# Antibody changes against an EAL domain-containing protein

The target, an archaeal EAL domain-containing protein or one domain of it: MSTYKVVFHLYEFKRSQIALSYIHNLFDDLGMDQVDFELVLNGSGVKLMKKESRFKSFLNNIAKRGVTFAVCANSLDDLGIEEEELLDFAEIVSAGVSELVKKQNQGWAYVKP

The starting antibody Fv, with its heavy-chain and light-chain variable domains: VH: QVQLVQSGAEVKKPGSSVKVSCKASGGIIRKFIISWVRQAPGQGLEWMGWIMAKKGKQNYAQKFQGRVIITADESSNTAYMELNSLKSEDTAVYYCAKSYFSITLIGNNISFTITFIWGQGTMVTVSS VL: DIVLTQTPLSLPVSLGDQASISCRSSQSLLYDDGTNQLHWYLQKPGQSPKLLIYKVSNRFSGVPDRFSGSGSGTDFTLKISRVEAEDLGVYFCSQVNEDLVWTFGAGTKLELK

Here is the predicted structure of the unmutated complex.
């Protein structure tokens, strides 16, 4: 069976709730089991992945169900956020833009909420 | 809709093993989290463990650690639970259950619910 | 490990009675979003457990409004305002934690006097 492949791009932390509501709409309509999903976080968007995130339990649960979170290393450095401050399932990538290019070259649909 | 269909009833001798199958339809088992839950006659429900096939991870309840092996075969879309060194106390109905995850919007807040979609159960009887 | 203690274990009733079932957790079930993954199931002989109430107080689709749930943290209650014959069976509370470990109460058998 084929699945959908989608990469979301969160650049601004203040748009976290809108982005998560779009994730809800996507999973509700298509079925979470039918989607390969990655969230790429740049700029202030990387703050979503901090251990004190109010979305921690939600993010942990979707990570256990195969959602991947790619966190831009340059953005962490710019904000002075250490790797130890991030949720355990966060995957640090050297550049968020490169991750977006790689996923799109692999046929993933791009969504920026 | 996702459905889980389990293998038929089994009668086993003490000291032997049983392997119960759980075939999924309406979805790809690699994307599921499958738990196994048993119920001895007249008793409550007892969680045995789960498998996350996509991540290659299992988690077993301490009571069953070392005796239970939970696997998944993507080619047959089937999960398995193997219980070794059977005792009469292992007589039970064995259920596979898919973790069901749904997201709920309440105003501007996102929330979620974690429940089960259950298989029909498999009776395993352990007797001399 | 989380332990769920149900009381009573047997609840004899007459049709039309109110019924109340308690579930007490050894640890708080609150998630960081302020909710509890505490669910109630009804199991009839020869059947798999069927979801009745999810997250403390939300009735599952098709569940009559005579069923209600309440509580938070460690103390939870399921109430049936007027028991009907179709309500007889064994009621289980359940919880799931952040590691997707499930715990079940021992069950409460709702039966005729």
């Amino acid at each position: 069976m084929s699945t959908y492949k989608v990469v979301f791009h969160l650049y601004e932390f203040k748009r976290s709730q809108i982005a998560l509501s779009y994730i809800h709409n996507l999973f509700d309509d298509l079925g979470m089991d039918q989607v390969d999903f990655e969230l790429v976080l740049n700029g202030s968007g990387v703050k979503l992945m901090k251990k004190e995130s109010r979305f921690k339990s939600f993010l942990n649960n979707i990570a256990k169900r195969g959602v991947t979170f790619a966190v831009c290393a340059n953005s962490l450095d710019d904000l002075g956020i250490e790797e130890e401050e991030l949720l355990d399932f966060a995957e640090i990538v050297s550049a968020g833009v490169s991750e977006l290019v790689k996923k799109q070259n692999q046929g993933w649909a791009y969504v920026k909420p | 809709q996702v459905q889980l269909v389990q293998s038929g009833a089994e009668v086993k001798k003490p000291g032997s093993s049983v392997k119960v199958s759980c075939k999924a339809s309406g979805g790809i088992i690699r994307k599921f989290i499958i738990s196994w839950v048993r119920q001895a006659p007249g008793q409550g429900l007892e969680w045995m463990g789960w498998i996350m096939a996509k991540k290659g991870k299992q988690n077993y309840a301490q009571k069953f650690q070392g005796r239970v092996i939970i696997t998944a075969d993507e080619s047959s879309n089937t999960a398995y639970m193997e219980l070794n060194s059977l005792k009469s106390e292992d007589t039970a109905v064995y259920y596979c259950a898919k973790s069901y995850f749904s997201i709920t919007l309440i105003g501007n807040n996102i929330s979620f619910t974690i429940t089960f979609i259950w298989g029909q159960g498999t009776m395993v009887t352990v007797s001399s | 490990d989380i332990v769920l203690t149900q009381t009573p274990l047997s609840l004899p009733v007459s049709l039309g009675d109110q019924a109340s079932i308690s579930c007490r957790s050894s640890q708080s079930l609150l998630y960081d979003d302020g909710t509890n993954q505490l669910h109630w199931y009804l199991q009839k002989p020869g059947q798999s457990p069927k979801l009745l109430i999810y997250k403390v107080s939300n009735r599952f689709s098709g569940v009559p409004d005579r069923f209600s749930g309440s509580g938070s943290g460690t103390d939870f209650t399921l109430k049936i305002s007027r028991v009907e014959a179709e309500d007889l069976g064994v009621y289980f509370c359940s919880q799931v934690n952040e590691d997707l470990v499930w715990t079940f109460g021992a069950g409460t058998k709702l039966e005729l006097k």

The site centers on two helical stretches of the target, around His24 and from Lys56 to Arg65, with the acidic Asp33 and Asp36 nearby. The heavy-chain CDR-H3 loop lays hydrophobic side chains across the helices, CDR-H1 meets the aspartates, and the light chain touches Ser57, Asn60 and Lys64. Numbering runs sequentially along each chain.

All structures and outcomes here are a model's predictions, unverified by experiment. Each trial alters the incumbent, the best design so far, and is compared with it.

## Heavy-chain Phe101→Tyr / light-chain Glu98→Val

Is this pair likely to improve, impair or maintain binding? It likely impairs it severely, and no reliable complex emerges. Phe101, in CDR-H3, lies among target Met32, Phe58, Asn61, Ile62 and Arg65, where an added hydroxyl may fit poorly. Valine cannot reproduce the side-chain hydrogen bonds from Glu98, in CDR-L3, to target Ser57 and Asn60. Either change could be responsible.

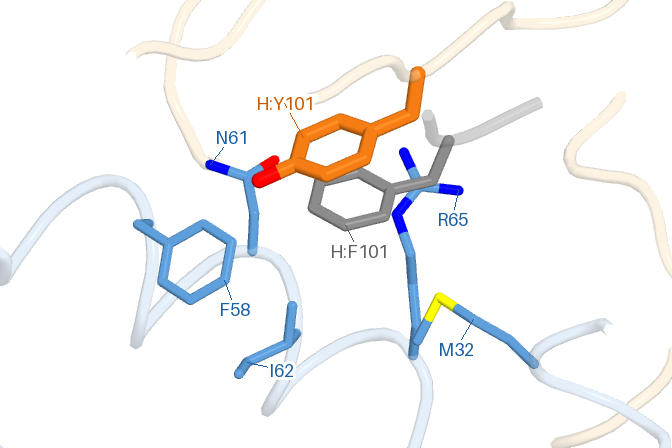
Heavy-chain Phe101→Tyr near target Met32, Phe58 and Arg65, with the old side chain gray, the new one orange and target residues blue. In every panel, a dashed line is a polar contact in that particular model; some don't hold up in repeat predictions, and the text doesn't count them.

## Heavy-chain Ser99→Gln / light-chain Glu98→Gln

Do these changes render the antibody less effective at binding? No, it is predicted to be more effective, and this variant becomes the incumbent. Gln99, in CDR-H3, hydrogen-bonds to target Arg65 as serine does. Gln98 preserves the bonds to Ser57 and Asn60 and adds packing against Ser57. A neutral amide, both donor and acceptor, may suit these uncharged partners, though the two contributions cannot be separated.

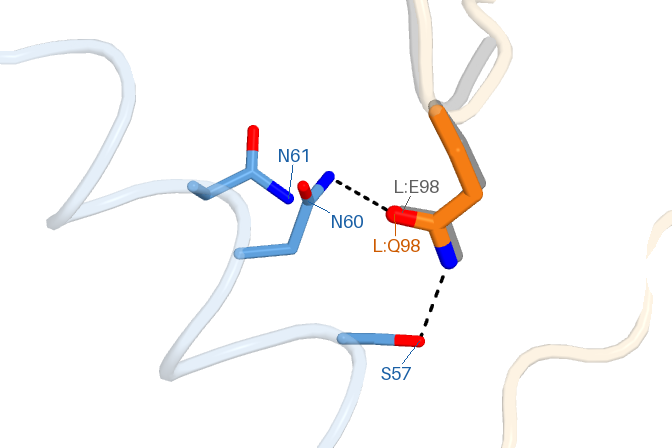
Light-chain Glu98→Gln beside target Ser57, Asn60 and Asn61.

## Heavy-chain Phe101→Trp / Ile110→Val

Would this CDR-H3 pair be a step backward? Yes, predicted binding worsens sharply, with no dependable placement on the target. Tryptophan may crowd the space Phe101 occupies between target Met32 and Arg65. Valine, one carbon shorter, may fall short of Ile110's contacts with target Leu20, Phe55 and Phe58.

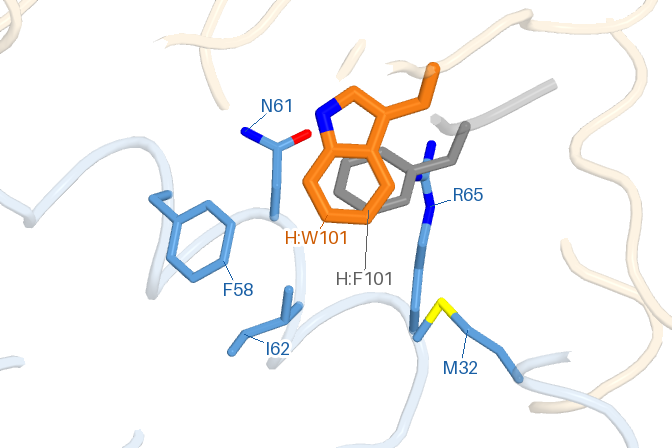
Heavy-chain Phe101→Trp among target Met32, Phe58, Asn61, Ile62 and Arg65.

## Heavy-chain Ile103→Leu / Ile110→Tyr / light-chain Asp32→Ser

Would these changes compromise the antibody's hold? Very likely, and badly: the model cannot settle on a complex. Ile103, in CDR-H3, rests against target His24, Phe27 and Phe58, while Asp32, in CDR-L1, hydrogen-bonds to Ser57 and the Lys56 backbone. Altered branching at 103, a bulky ring at 110 or a shorter, uncharged residue at 32 could each disturb the fit.

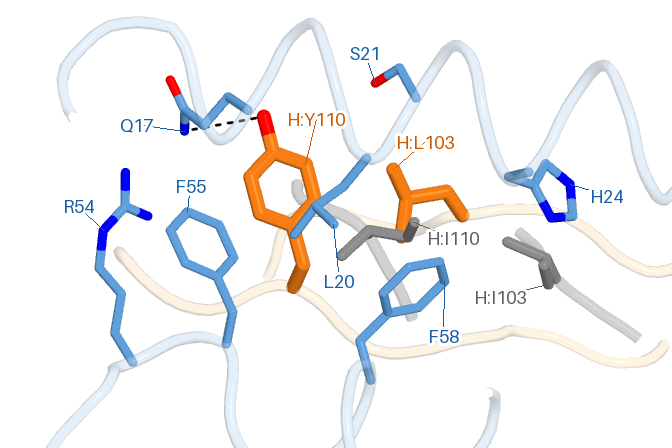
Heavy-chain Ile103→Leu and Ile110→Tyr near target Leu20, His24, Phe55 and Phe58.

## Heavy-chain Lys31→Arg / Phe112→Tyr

Is this variant predicted to strengthen or weaken binding? It is predicted to weaken it greatly, leaving the binding position uncertain. Lys31, in CDR-H1, touches target Asp33 and bonds to its backbone. Phe112, in CDR-H3, covers target Ser57, Phe58 and Asn61. Both replacements are conservative, and these contacts do not explain so large a loss.

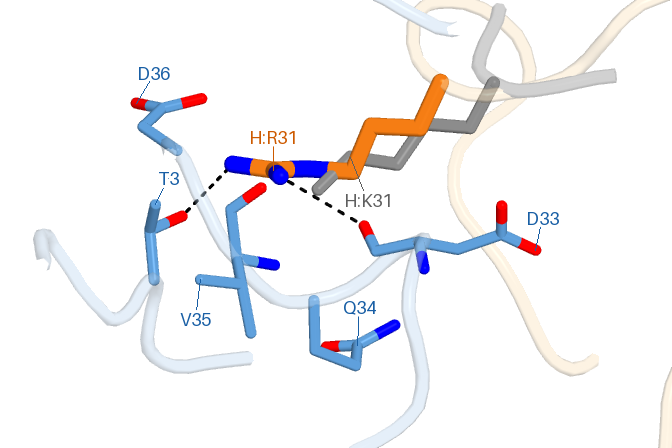
Heavy-chain Lys31→Arg near target Thr3, Asp33 and Asp36.

## Heavy-chain Lys55→Tyr / Phe101→Tyr / Leu105→Phe

Should these three aromatic replacements improve, impair or maintain binding? They likely impair it heavily, yielding no trustworthy complex. Lys55, in CDR-H2, bonds to the target Ala63 backbone and touches Lys64, and Leu105, in CDR-H3, sits against Ser21 and His24. Rings may suit neither spot. This is also another loss involving a larger residue at 101, although that change is never made alone.

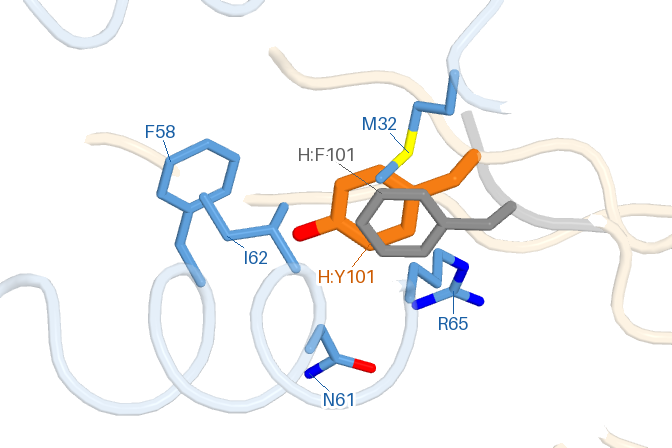
Heavy-chain Phe101→Tyr beside target Met32, Asn61, Ile62 and Arg65.

## Heavy-chain Phe101→Leu / Gly107→Asp / Ile114→Val

Do these CDR-H3 changes make binding less effective? No, the model finds it more effective, and all three join the incumbent. Leu101 keeps target Met32, Asn61 and Arg65 but gives up Ile62, so a ring appears unnecessary here. Position 107 has no lasting target contact before or after, and either residue at 114 only grazes Asn61 and Arg65. Heavy-chain Ile110 loses target Phe55. The contacts do not account for the gain, which might reflect an easier fit of the loop.

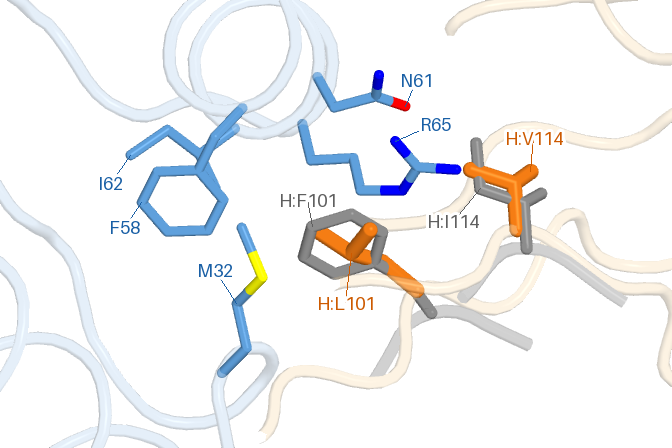
Heavy-chain Phe101→Leu and Ile114→Val near target Met32, Asn61 and Arg65.

## Heavy-chain Lys31→Tyr / Ile33→Asp / Ile110→Val

Would this combination set the antibody back? Yes, predicted binding falls steeply, and no convincing complex forms. Tyrosine lacks the charge for Lys31's salt bridge to target Asp36. Ile33, in CDR-H1, packs against target Lys64 and Arg65; aspartate complements their charge but sacrifices greasy surface. Valine at 110 again appears in a large loss, with the blame unresolved.

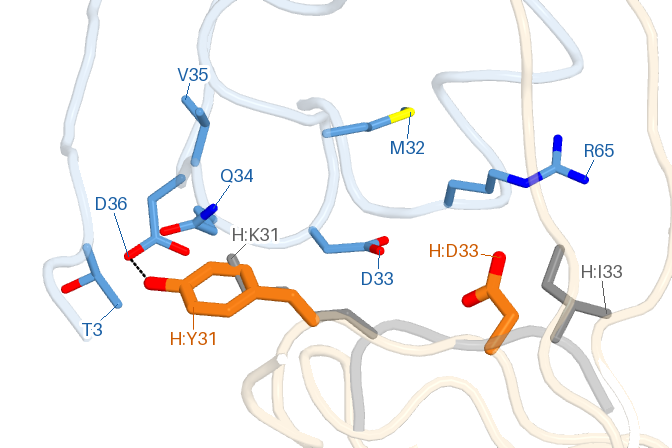
Heavy-chain Lys31→Tyr and Ile33→Asp near target Asp33, Asp36 and Arg65.

## Light-chain Tyr31→Lys / Asp32→Asn / Leu100→Tyr

Would these changes loosen the antibody's hold? Probably, and drastically, with no clear bound arrangement remaining. Tyr31, in CDR-L1, touches target Ser57, and Asp32 bonds to Lys56 and Ser57. Replacing both makes the loop more positive beside a target lysine, which may be unfavorable. In CDR-L3, tyrosine may also be too bulky where Leu100 meets target Lys64.

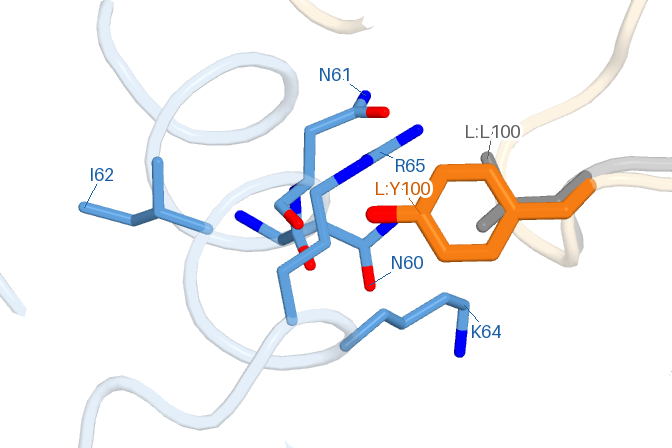
Light-chain Leu100→Tyr, laid onto the incumbent's pose, near target Asn60, Lys64 and Arg65.

## Light-chain Asp32→Ser / Leu100→Ser

Are two serines predicted to strengthen or weaken binding? They are predicted to weaken it greatly, although the complex stays well defined. Ser32 still bonds to target Ser57 and trades the Lys56 backbone for that of Arg54, but loses aspartate's packing. Ser100 replaces packing against Lys64 with a hydrogen bond. Even with new contacts elsewhere, including heavy-chain Gln99 to target Arg65, hydrogen bonds apparently do not repay the lost bulk or charge.

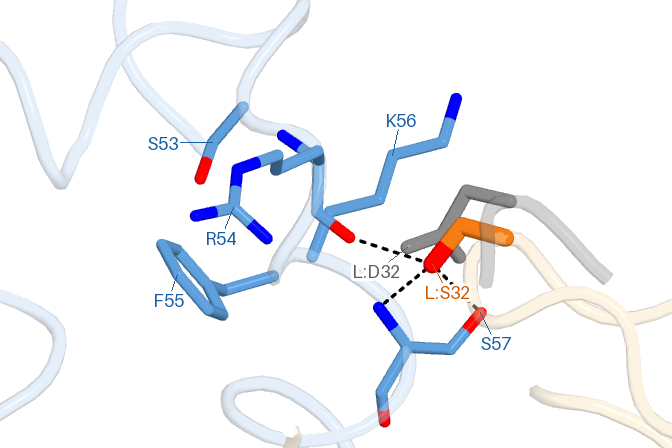
Light-chain Asp32→Ser beside target Arg54, Lys56 and Ser57.

## Heavy-chain Phe112→Ile / light-chain Asp32→Glu / Leu100→Ala

Is binding likely to be improved, impaired or maintained? It is likely much impaired, and the antibody cannot be placed reliably. Isoleucine removes the flat ring over target Ser57, Phe58 and Asn61, and alanine offers Lys64 little surface. Glutamate keeps the charge at 32 but may overshoot Ser57. Any of the three could matter.

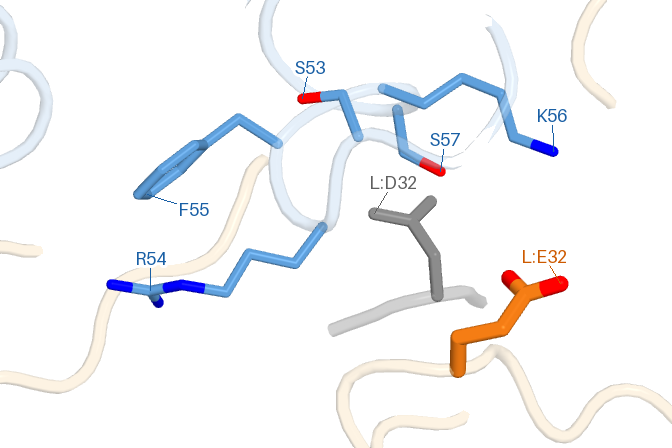
Light-chain Asp32→Glu, laid onto the incumbent's pose, near target Lys56 and Ser57.

## Heavy-chain Lys31→Arg / light-chain Trp102→Gly

Does this pair leave the antibody less effective? No, predicted binding improves, and both changes enter the incumbent. Arg31 retains the Asp36 salt bridge and Asp33 contacts, drops a bond to the Val35 backbone, and reaches target Thr3. Its broad, charged tip plausibly suits this acidic patch, so its earlier loss may reflect its partner change or background.

Neither residue at 102, in CDR-L3, steadily touches the target, but removing tryptophan could let the loops resettle. Heavy-chain Met52 shifts from target Lys64 to Arg65, heavy-chain Gln99 bonds to Arg65, and light-chain Gln98 loses a bond to Ser57. Neither change can claim sole credit.

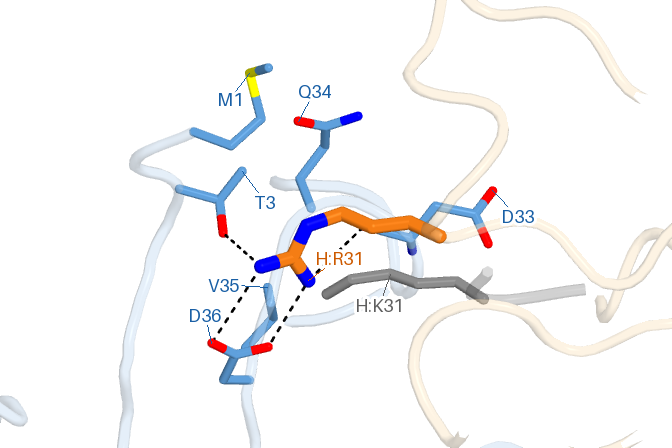
Heavy-chain Lys31→Arg near target Thr3, Asp33, Val35 and Asp36.

## Heavy-chain Phe32→Leu / Ile106→Asp / Phe112→Tyr

Would this trio be a step backward? Yes, predicted binding worsens. Leu32, in CDR-H1, still touches target Asp33, and Tyr112 keeps phenylalanine's three partners. Asp106, in CDR-H3, brushes target Gln17, where isoleucine has no stable contact. The cost may be indirect: heavy-chain Lys98 loses its salt bridge to Asp33, and heavy-chain Asn109 leaves Phe55.

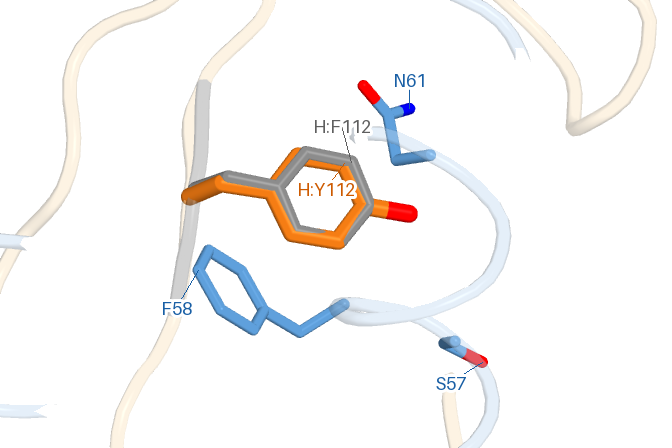
Heavy-chain Phe112→Tyr against target Ser57, Phe58 and Asn61.

## Heavy-chain Met52→Leu / Lys54→Tyr

Would this CDR-H2 pair compromise the hold? That is unlikely; the predicted hold stays about the same, and the incumbent stands. Leu52 packs against target Arg65 as methionine does. Tyr54 surrenders a salt bridge to Asp36 and only skims the surface, while heavy-chain Lys55 gains a bond to the target Gly66 backbone. The bridge seems dispensable, or its loss is offset.

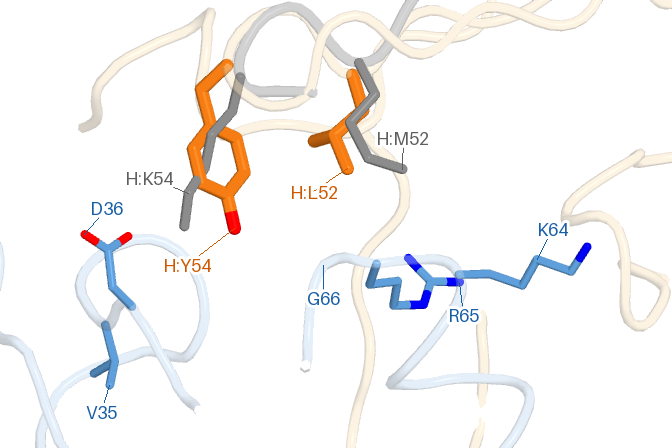
Heavy-chain Met52→Leu and Lys54→Tyr near target Asp36, Arg65 and Gly66.

## What this target wants

The best design is predicted to bind far better than the start. It carries heavy-chain Lys31→Arg / Ser99→Gln / Phe101→Leu / Gly107→Asp / Ile114→Val and light-chain Glu98→Gln / Trp102→Gly.

Its sequence: VH: QVQLVQSGAEVKKPGSSVKVSCKASGGIIRRFIISWVRQAPGQGLEWMGWIMAKKGKQNYAQKFQGRVIITADESSNTAYMELNSLKSEDTAVYYCAKQYLSITLIDNNISFTVTFIWGQGTMVTVSS VL: DIVLTQTPLSLPVSLGDQASISCRSSQSLLYDDGTNQLHWYLQKPGQSPKLLIYKVSNRFSGVPDRFSGSGSGTDFTLKISRVEAEDLGVYFCSQVNQDLVGTFGAGTKLELK

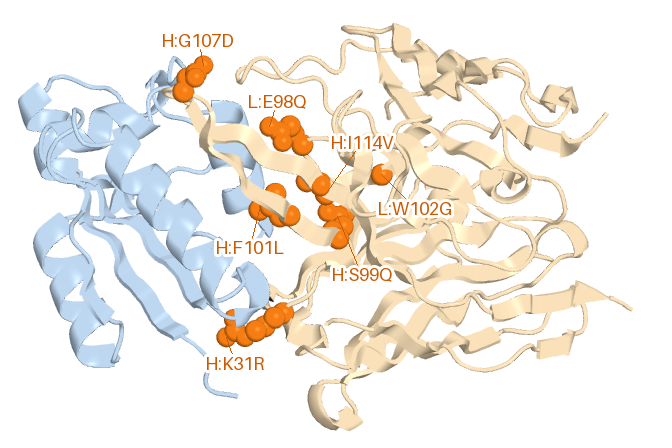
The final complex, with the target pale blue, the antibody pale orange and side chains that differ from the start as orange spheres.

The predictions favor a hydrophobic CDR-H3 across the target's helices: heavy-chain Leu101 against Met32 and Arg65, Ile103 and Leu105 at His24, Ile110 on Leu20 and Phe58, and Phe112 on Phe58 and Asn61. They also favor positive heavy-chain residues at 31 and 98 facing the aspartates, and glutamine at 99 bonding to Arg65. In the light chain, they favor Asp32 at target Ser57, a neutral amide at 98 by Asn60 and Asn61, and Leu100 against Lys64 and Arg65. Heavy-chain 52 and 54 appear more tolerant.

The predictions argue against larger rings at heavy-chain 101, resizing heavy-chain Ile110 or replacing Phe112, and altering light-chain Asp32 or Leu100. Because every trial combines changes, these are recurring patterns rather than isolated effects.